Client: The target is a DUF4352 domain-containing protein from Kurthia: MKKAFYTLPITVLLLLTACSQTSVEKVSGEERSSSTKTDEAYQLGDTLKIDDVIVKITEAKQTDPIQFTKSKKGKIVTIDVDVRNNSKDSIFIDRHDFALVSKGEKAVGYHGYEELPLSEELNRGEQADGKLYFDVKPASSYKLVYKPNFTADQTEIHFDIPAPTSTASSE

The starting minibinder is: NRNSPESLEFRRRYKEIEREFFKLLREALAVAAEKGHSEEIEELLEQLNDAAENDAPPSVYREIIRKLEAL

Co-folded model of the target and the binder:
């Protein structure tokens, strides 16, 4: 028996949710990343438009742990994020919206750097850059999972992150 | 609904609390740096990292700072 979809309380709620679709599109990045149809993974350096919010993962680096706070998993990966809010609403973006994963194992956060991790409220037209700090097991690549909190649905965006080299003078 | 005034106010208050946690974390690390290196300091810094990873309340950080200062 087909139900829920034709009944008022749950079906109406689901229809309202389904009618509020999030738009994700790549607005700049390397040409070869156009084959995102299978897993919808983007690449380091791609600029995305998520509804009216512009997000770019600009860099991933291996960084040294600070004095007294060692890496528990073997490696610290620091990820640079640029965000601009071109929407009419205030949005939030912070470190809890992101996860770094390799082979099903999730990184833990690394704490103690003087620069605080990304935690921003952006009003219309505002922009920020910030950092994410992950304590991870060494691997050949990682997947950065971004779950925006401002979208109408449960949006999940994946970026392929090649294993970063040691810190160079990249910027 | 996601951008209701109540939802935005909750997120602003959460951001304020999170900034307080990071401030206390940095204060604890500064106290540890002044005290030098010891096994007791390493233990307290490990507790501090666990507190930060689990979003512990400010009272947990203040206790760790007091213990660091007593060494």

Consultant: All structures and binding effects here are computed predictions, and none comes from an experiment.

Client: The binder's F22 rests against the target's R95, L116 and P117, and its D50 forms a salt bridge with target K72. If we make F22D and D50I, do we lose affinity?

Consultant: Yes, predicted affinity falls, so the start remains the parent sequence. The mutant cannot be placed reliably on the target. Putting a charge against leucine and proline may be costly, as may removing the salt bridge.

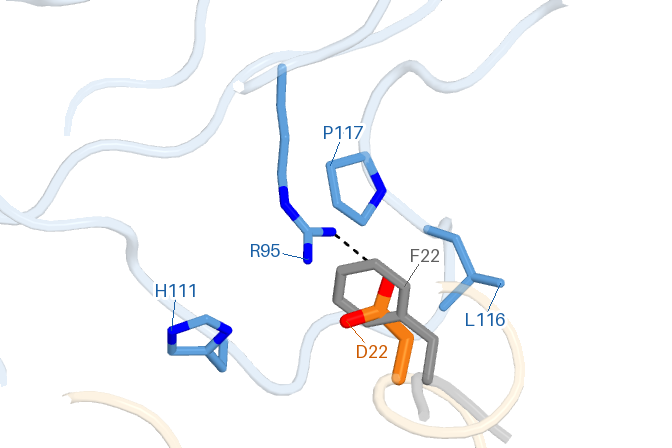
Binder change F22D, with the old side chain gray, the new one orange, and target R95, H111, L116 and P117 blue. Dashes in these pictures mark polar contacts in a single prediction; the description keeps to bonds found in a majority of the models.

Client: Binder R2 hydrogen-bonds to the backbone of target N149, and binder Y14 lies against target H96. Is R2Q with Y14S an upgrade?

Consultant: No, more of a predicted sidegrade, and neither is kept. Binder Q2 still touches target N149, while S14 has no lasting contact and binder E18 loses its hydrogen bond to target H96. The lost interactions seem dispensable.

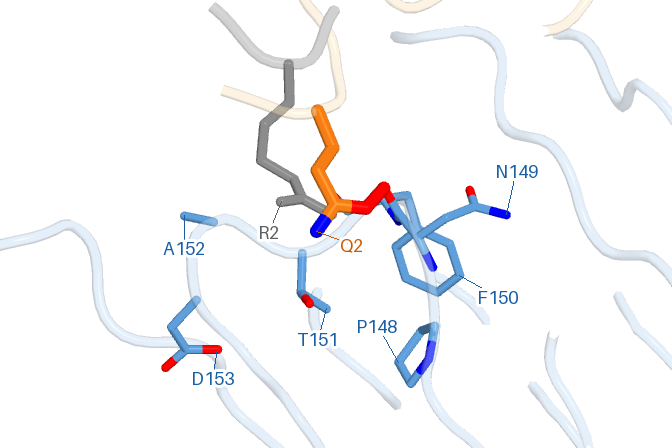
Binder change R2Q beside the target stretch from P148 to D153.

Client: A basic question: what does F22Y, at the ring touching target R95, L116 and P117, do to affinity?

Consultant: It leaves predicted affinity about the same, so the parent sequence stands. Tyrosine still covers target L116 and P117 and hydrogen-bonds to R95. Retaining the ring probably preserves the fit, with no evident benefit from the added bond.

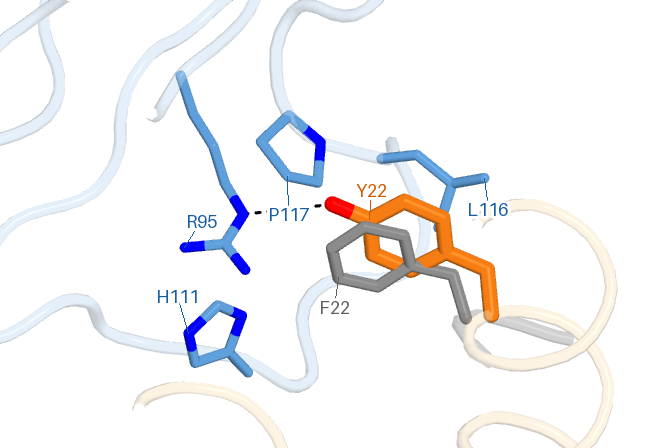
Binder change F22Y among target R95, H111, L116 and P117.

Client: Binder E53 touches target V108 and hydrogen-bonds to H111 and the G109 backbone. If we make E53D and replace that same ring through F22V, do we lose affinity?

Consultant: Yes, computed affinity falls, and both are dropped. No trustworthy bound arrangement emerges. Both side chains get shorter and may fail to reach their partners, but their effects cannot be separated.

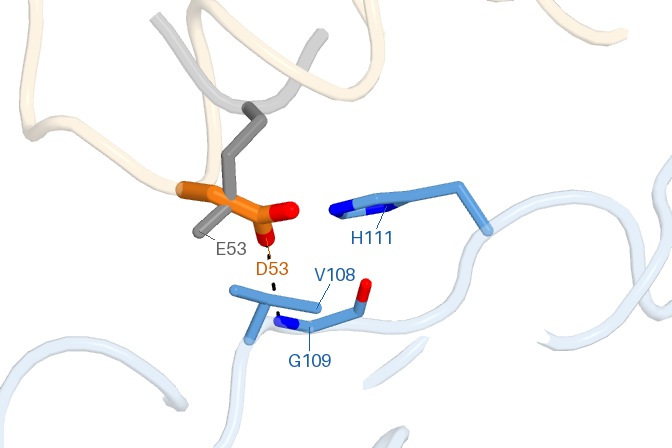
Binder change E53D with target V108, G109 and H111.

Client: L25, in the binder's first helix, leans on target H111. Is L25F an upgrade?

Consultant: Yes, a large predicted upgrade, and this mutant becomes the parent sequence. F25 lies against both H111 and G112 of the target. Glycine has no side chain, so a broad, flat ring plausibly covers this surface better than leucine can. Some contacts shift elsewhere, but the gain traces to this single change.

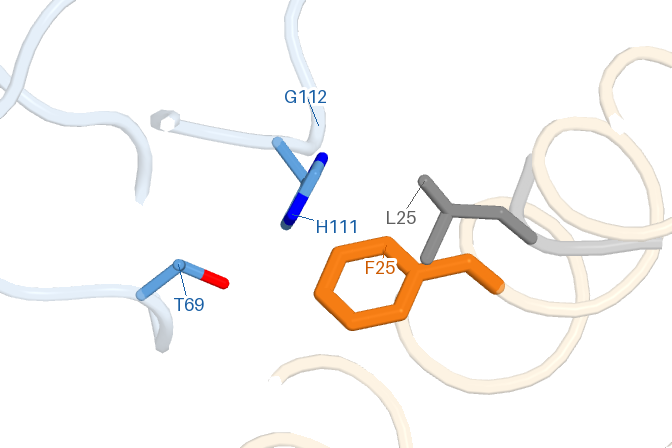
Binder change L25F near target T69, H111 and G112.

Client: Binder Y14 touches target H96, while N49 in the second helix only grazes target F68, T69 and K72. What do Y14Q and N49Q do to affinity?

Consultant: They raise it in the prediction, and both enter the parent sequence. Q14 holds no steady contact, but Q49 settles against target T69 and K72 and hydrogen-bonds to the K70 backbone. The extra reach at binder position 49 is a plausible cause, though neither change appears alone.

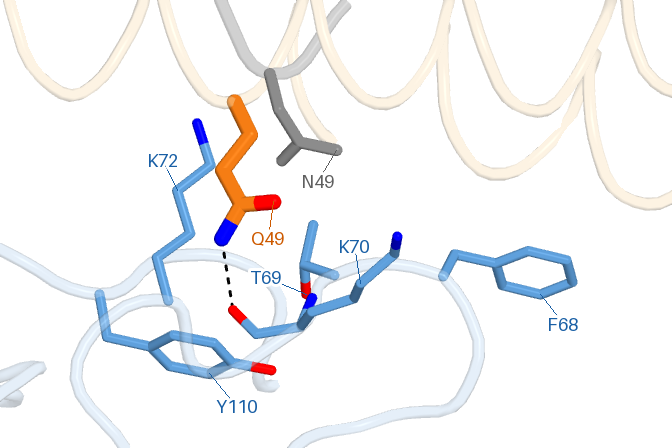
Binder change N49Q beside target F68, T69, K70 and K72.

Client: Binder E18 forms a salt bridge with target R95, and binder F25 now contacts target T69 and H111. If we make E18D and F25N, do we lose affinity?

Consultant: Yes, modelled affinity falls, so neither is adopted. D18 keeps the bridge but sits near the target's negative D94, and N25 hardly reaches target H111 and G112. Losing the ring's coverage is a likely cost, and charge repulsion may add to it.

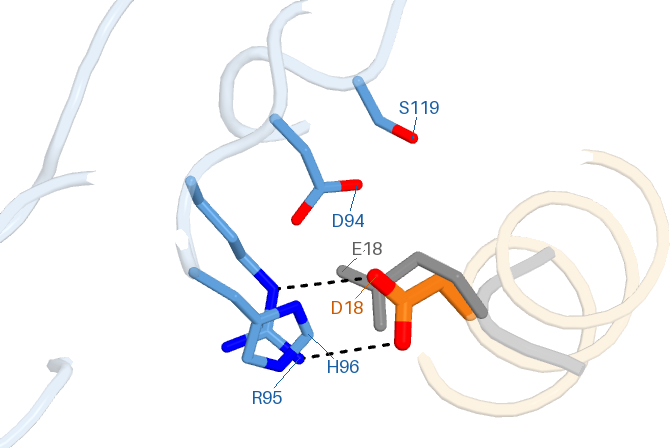
Binder change E18D among target D94, R95, H96 and S119.

Client: Binder Q49 engages target T69, K70 and K72, and binder D55 pairs with target R95. Is Q49S with D55L an upgrade?

Consultant: No, a predicted downgrade, and the parent sequence stays. S49 only brushes target K72, and L55 only brushes target H96. Serine seems too short for the backbone hydrogen bond, and leucine cannot form a salt bridge. Binder E53 also loses its bridge to target K72, so several losses could contribute.

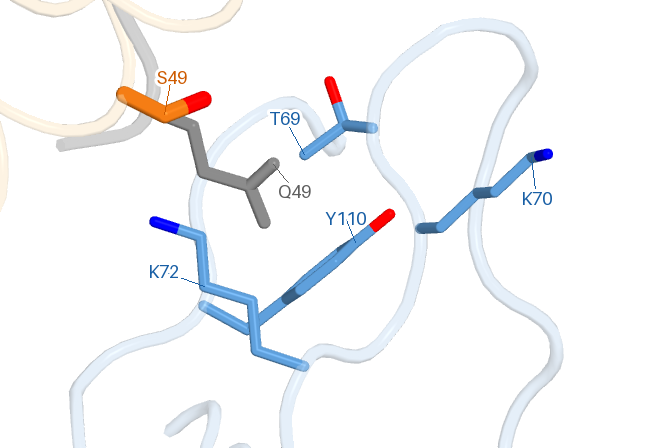
Binder change Q49S with target T69, K70 and K72.

Client: Binder R11 lies along target F92 and N149, and binder F22 against target L116. What do R11M and F22H do to affinity?

Consultant: They reduce computed affinity and are set aside. M11 retains target F92 but loses N149, while H22 retains target L116 and hydrogen-bonds to the E114 backbone. A smaller, more polar ring may suit that leucine less well, or the loss of arginine may matter.

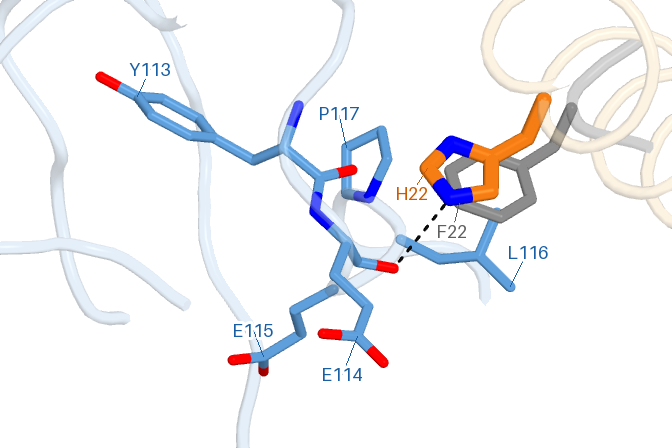
Binder change F22H along the target stretch from Y113 to P117.

Client: Binder E46 makes only glancing contact with target K72. If we make E46D, do we lose affinity?

Consultant: No, predicted affinity is kept, though the change is not carried forward. D46 forms a salt bridge with target K70. Surface charge pairs compete with water, which may be why this one adds so little.

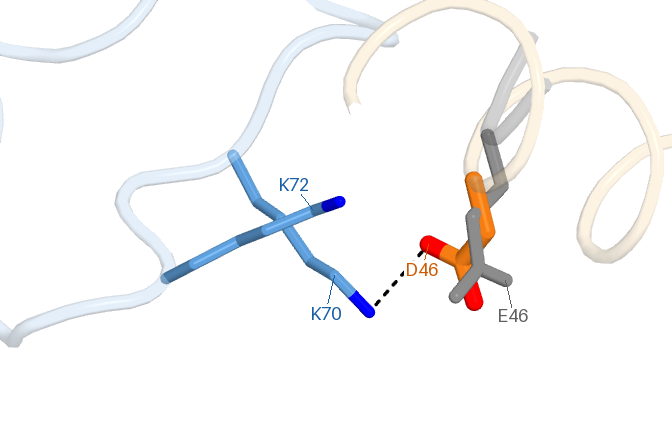
Binder change E46D near target K70 and K72.

Client: Binder D50 has a salt bridge to target K72. Is D50E an upgrade?

Consultant: No, a computed sidegrade, so D50 stays. The longer E50 scarcely meets target K72, which suggests that this particular bridge contributes little.

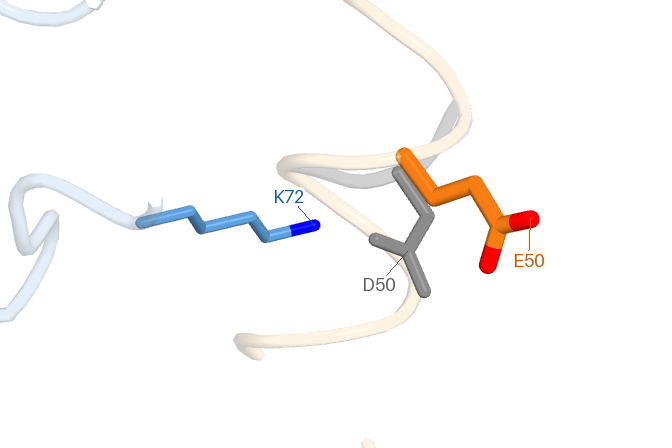
Binder change D50E beside target K72.

Client: Binder L8 and R12 both touch target F92, and R12 also forms a salt bridge with target E121. What do L8M and R12Y do to affinity?

Consultant: They leave expected affinity alone, and the parent sequence is unchanged. Both new side chains contact target F92, and Y12 touches and hydrogen-bonds to target E121. Tyrosine may stand in for arginine because it also offers a contact surface with a polar tip.

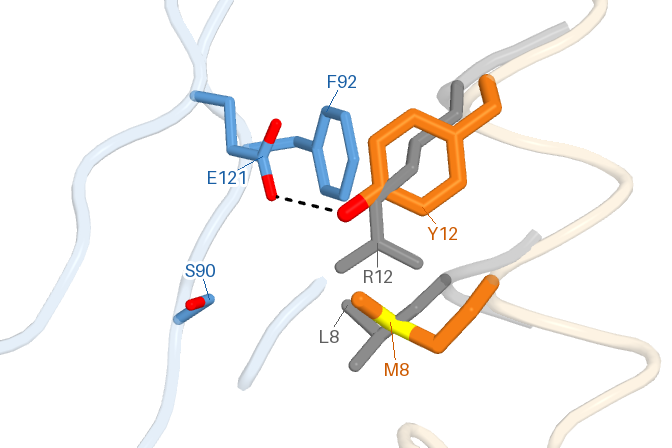
Binder changes R12Y and L8M with target S90, F92 and E121.

Client: Binder E18 pairs with target R95, and binder F21 rests on target H111. If we make E18D and F21R, do we lose affinity?

Consultant: No, we are predicted to gain it, and both join the parent sequence. D18 keeps the salt bridge, R21 has no stable target contact, and binder D55 now touches target H96. These contacts do not readily explain the gain. Still, E18D is tolerated here, which points toward F25N as the trouble in the earlier pairing.

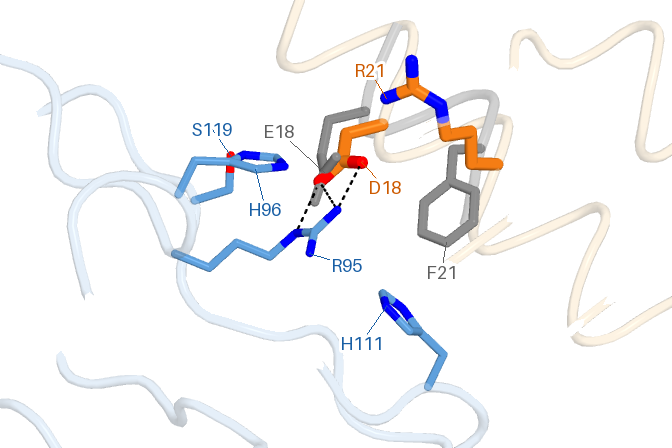
Binder changes E18D and F21R near target R95, H96 and H111.

Client: Binder E46 now bridges to target K70, while binder Q49 bonds to that lysine's backbone and touches target T69 and K72. Is E46D with Q49R an upgrade?

Consultant: No, more of a sidegrade in the prediction, and neither is retained. D46 loses steady contact. R49 still lies against target T69 and K72 and hydrogen-bonds to the F68 backbone instead. Its length may preserve the fit despite the positive charge of target K72 nearby.

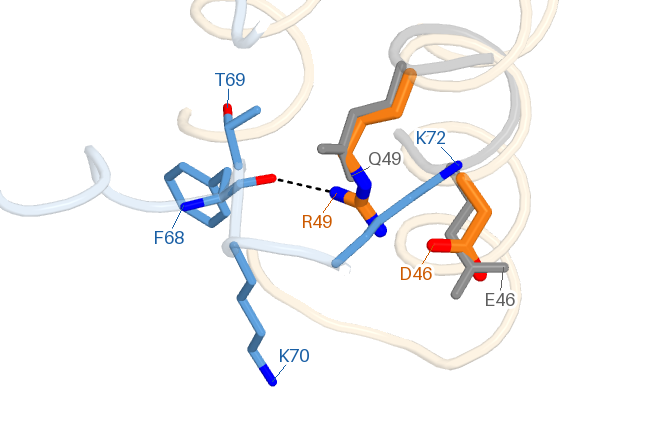
Binder changes Q49R and E46D with target F68, T69, K70 and K72.

Client: Binder L45 sits against target F68, and binder D50 pairs with target K72. What do L45I and D50N do to affinity?

Consultant: They leave modelled affinity about level, so the parent sequence holds. I45 still meets target F68, and N50 hydrogen-bonds to target K72. Again, a salt bridge from binder position 50 looks optional.

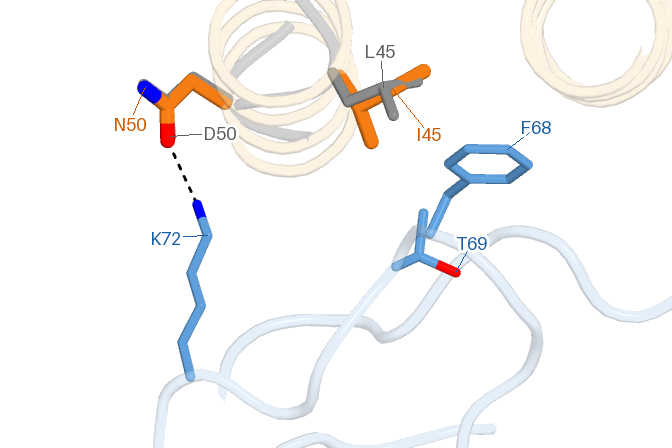
Binder changes L45I and D50N beside target F68, T69 and K72.

Client: Binder N3 touches target F150 and hydrogen-bonds to its backbone, while binder Q47 has no regular target partner. If we make N3Y and Q47E, do we lose affinity?

Consultant: No, computed affinity holds, but neither is taken up. Y3 contacts target I91 and F92, with hydrogen bonds to N149 and the F92 backbone. Binder R2 rearranges its contacts, and E47 remains unengaged. This end of the binder seems to trade one set of interactions for a comparable one.

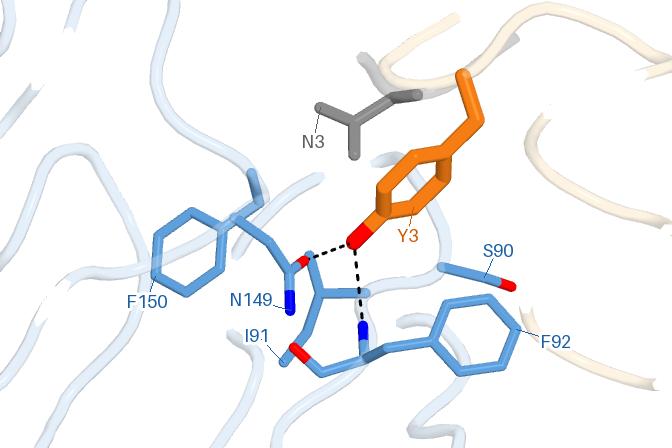
Binder change N3Y among target I91, F92, N149 and F150.

Client: Binder R12 touches target F92 and bridges to E121, while binder E53 touches target V108 and bridges to K72. Is R12L with E53D an upgrade?

Consultant: No, a large predicted downgrade, and both are rejected. L12 keeps target F92 and D53 keeps target V108, but both salt bridges vanish. Nonpolar contact alone is apparently not enough at one or both sites. Both mutants containing E53D fare worse, though each carries another change.

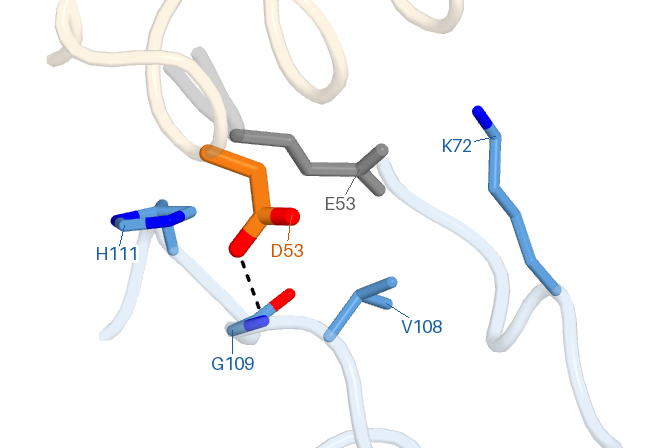
Binder change E53D with target K72, V108, G109 and H111.

Client: Binder A33 touches target F68. What does A33H do to affinity?

Consultant: It leaves predicted affinity much the same, so alanine stays. H33 also contacts target F68, suggesting room for a larger side chain but no reward for it.

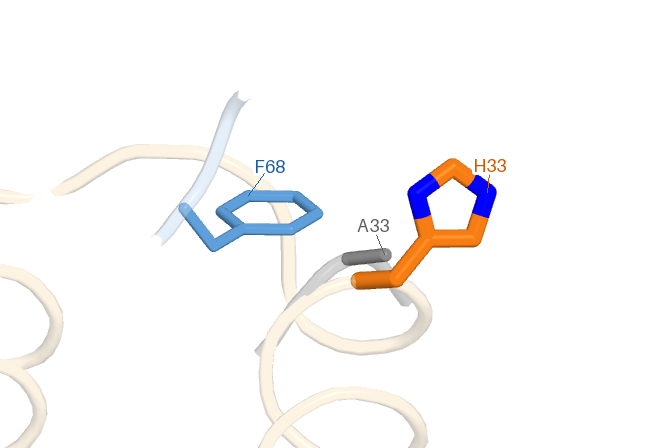
Binder change A33H beside target F68.

Client: Which sequence comes out best overall?

Consultant: The one carrying Y14Q, E18D, F21R, L25F and N49Q. It is predicted to be far better than the start, with a confidently modelled interface: NRNSPESLEFRRRQKEIDRERFKLFREALAVAAEKGHSEEIEELLEQLQDAAENDAPPSVYREIIRKLEAL

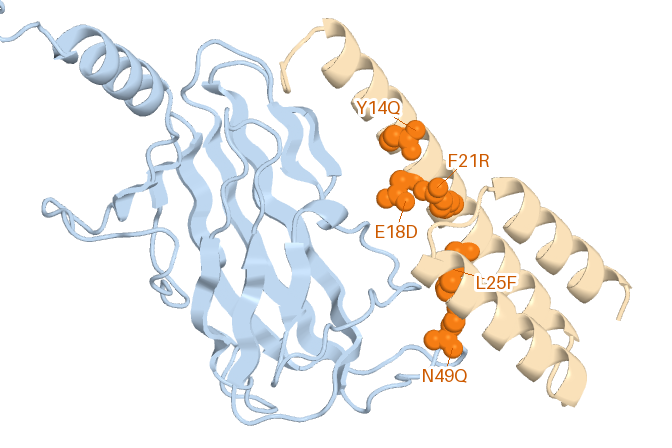
The whole final complex, with the target pale blue, the binder pale orange and side chains that differ from the start as orange spheres.

Client: What does this target want from a binder?

Consultant: Most clearly, the predictions favor phenylalanine at binder position 25, covering target H111 and G112. They also favor phenylalanine or tyrosine at 22, against target L116 and P117, and a long polar side chain at 49 that reaches the target backbone around F68 to K70. Nonpolar contact from binder positions 8 and 45 suits target F92 and F68, respectively, and tolerates similar residues.

Around these, they favor arginine or tyrosine at binder position 12 for target E121, acids at 18 and 55 for target R95, and glutamate at 53 for target K72 and V108. That evidence comes from paired changes, so it is less certain. Binder positions 14 and 21 need no aromatic ring, and salt bridges from 46 and 50 seem to matter little.

The predictions argue against small or strongly polar replacements for the rings at binder positions 22 and 25, shorter side chains at 49 and 53, and leucine in place of the charges at 12 and 55.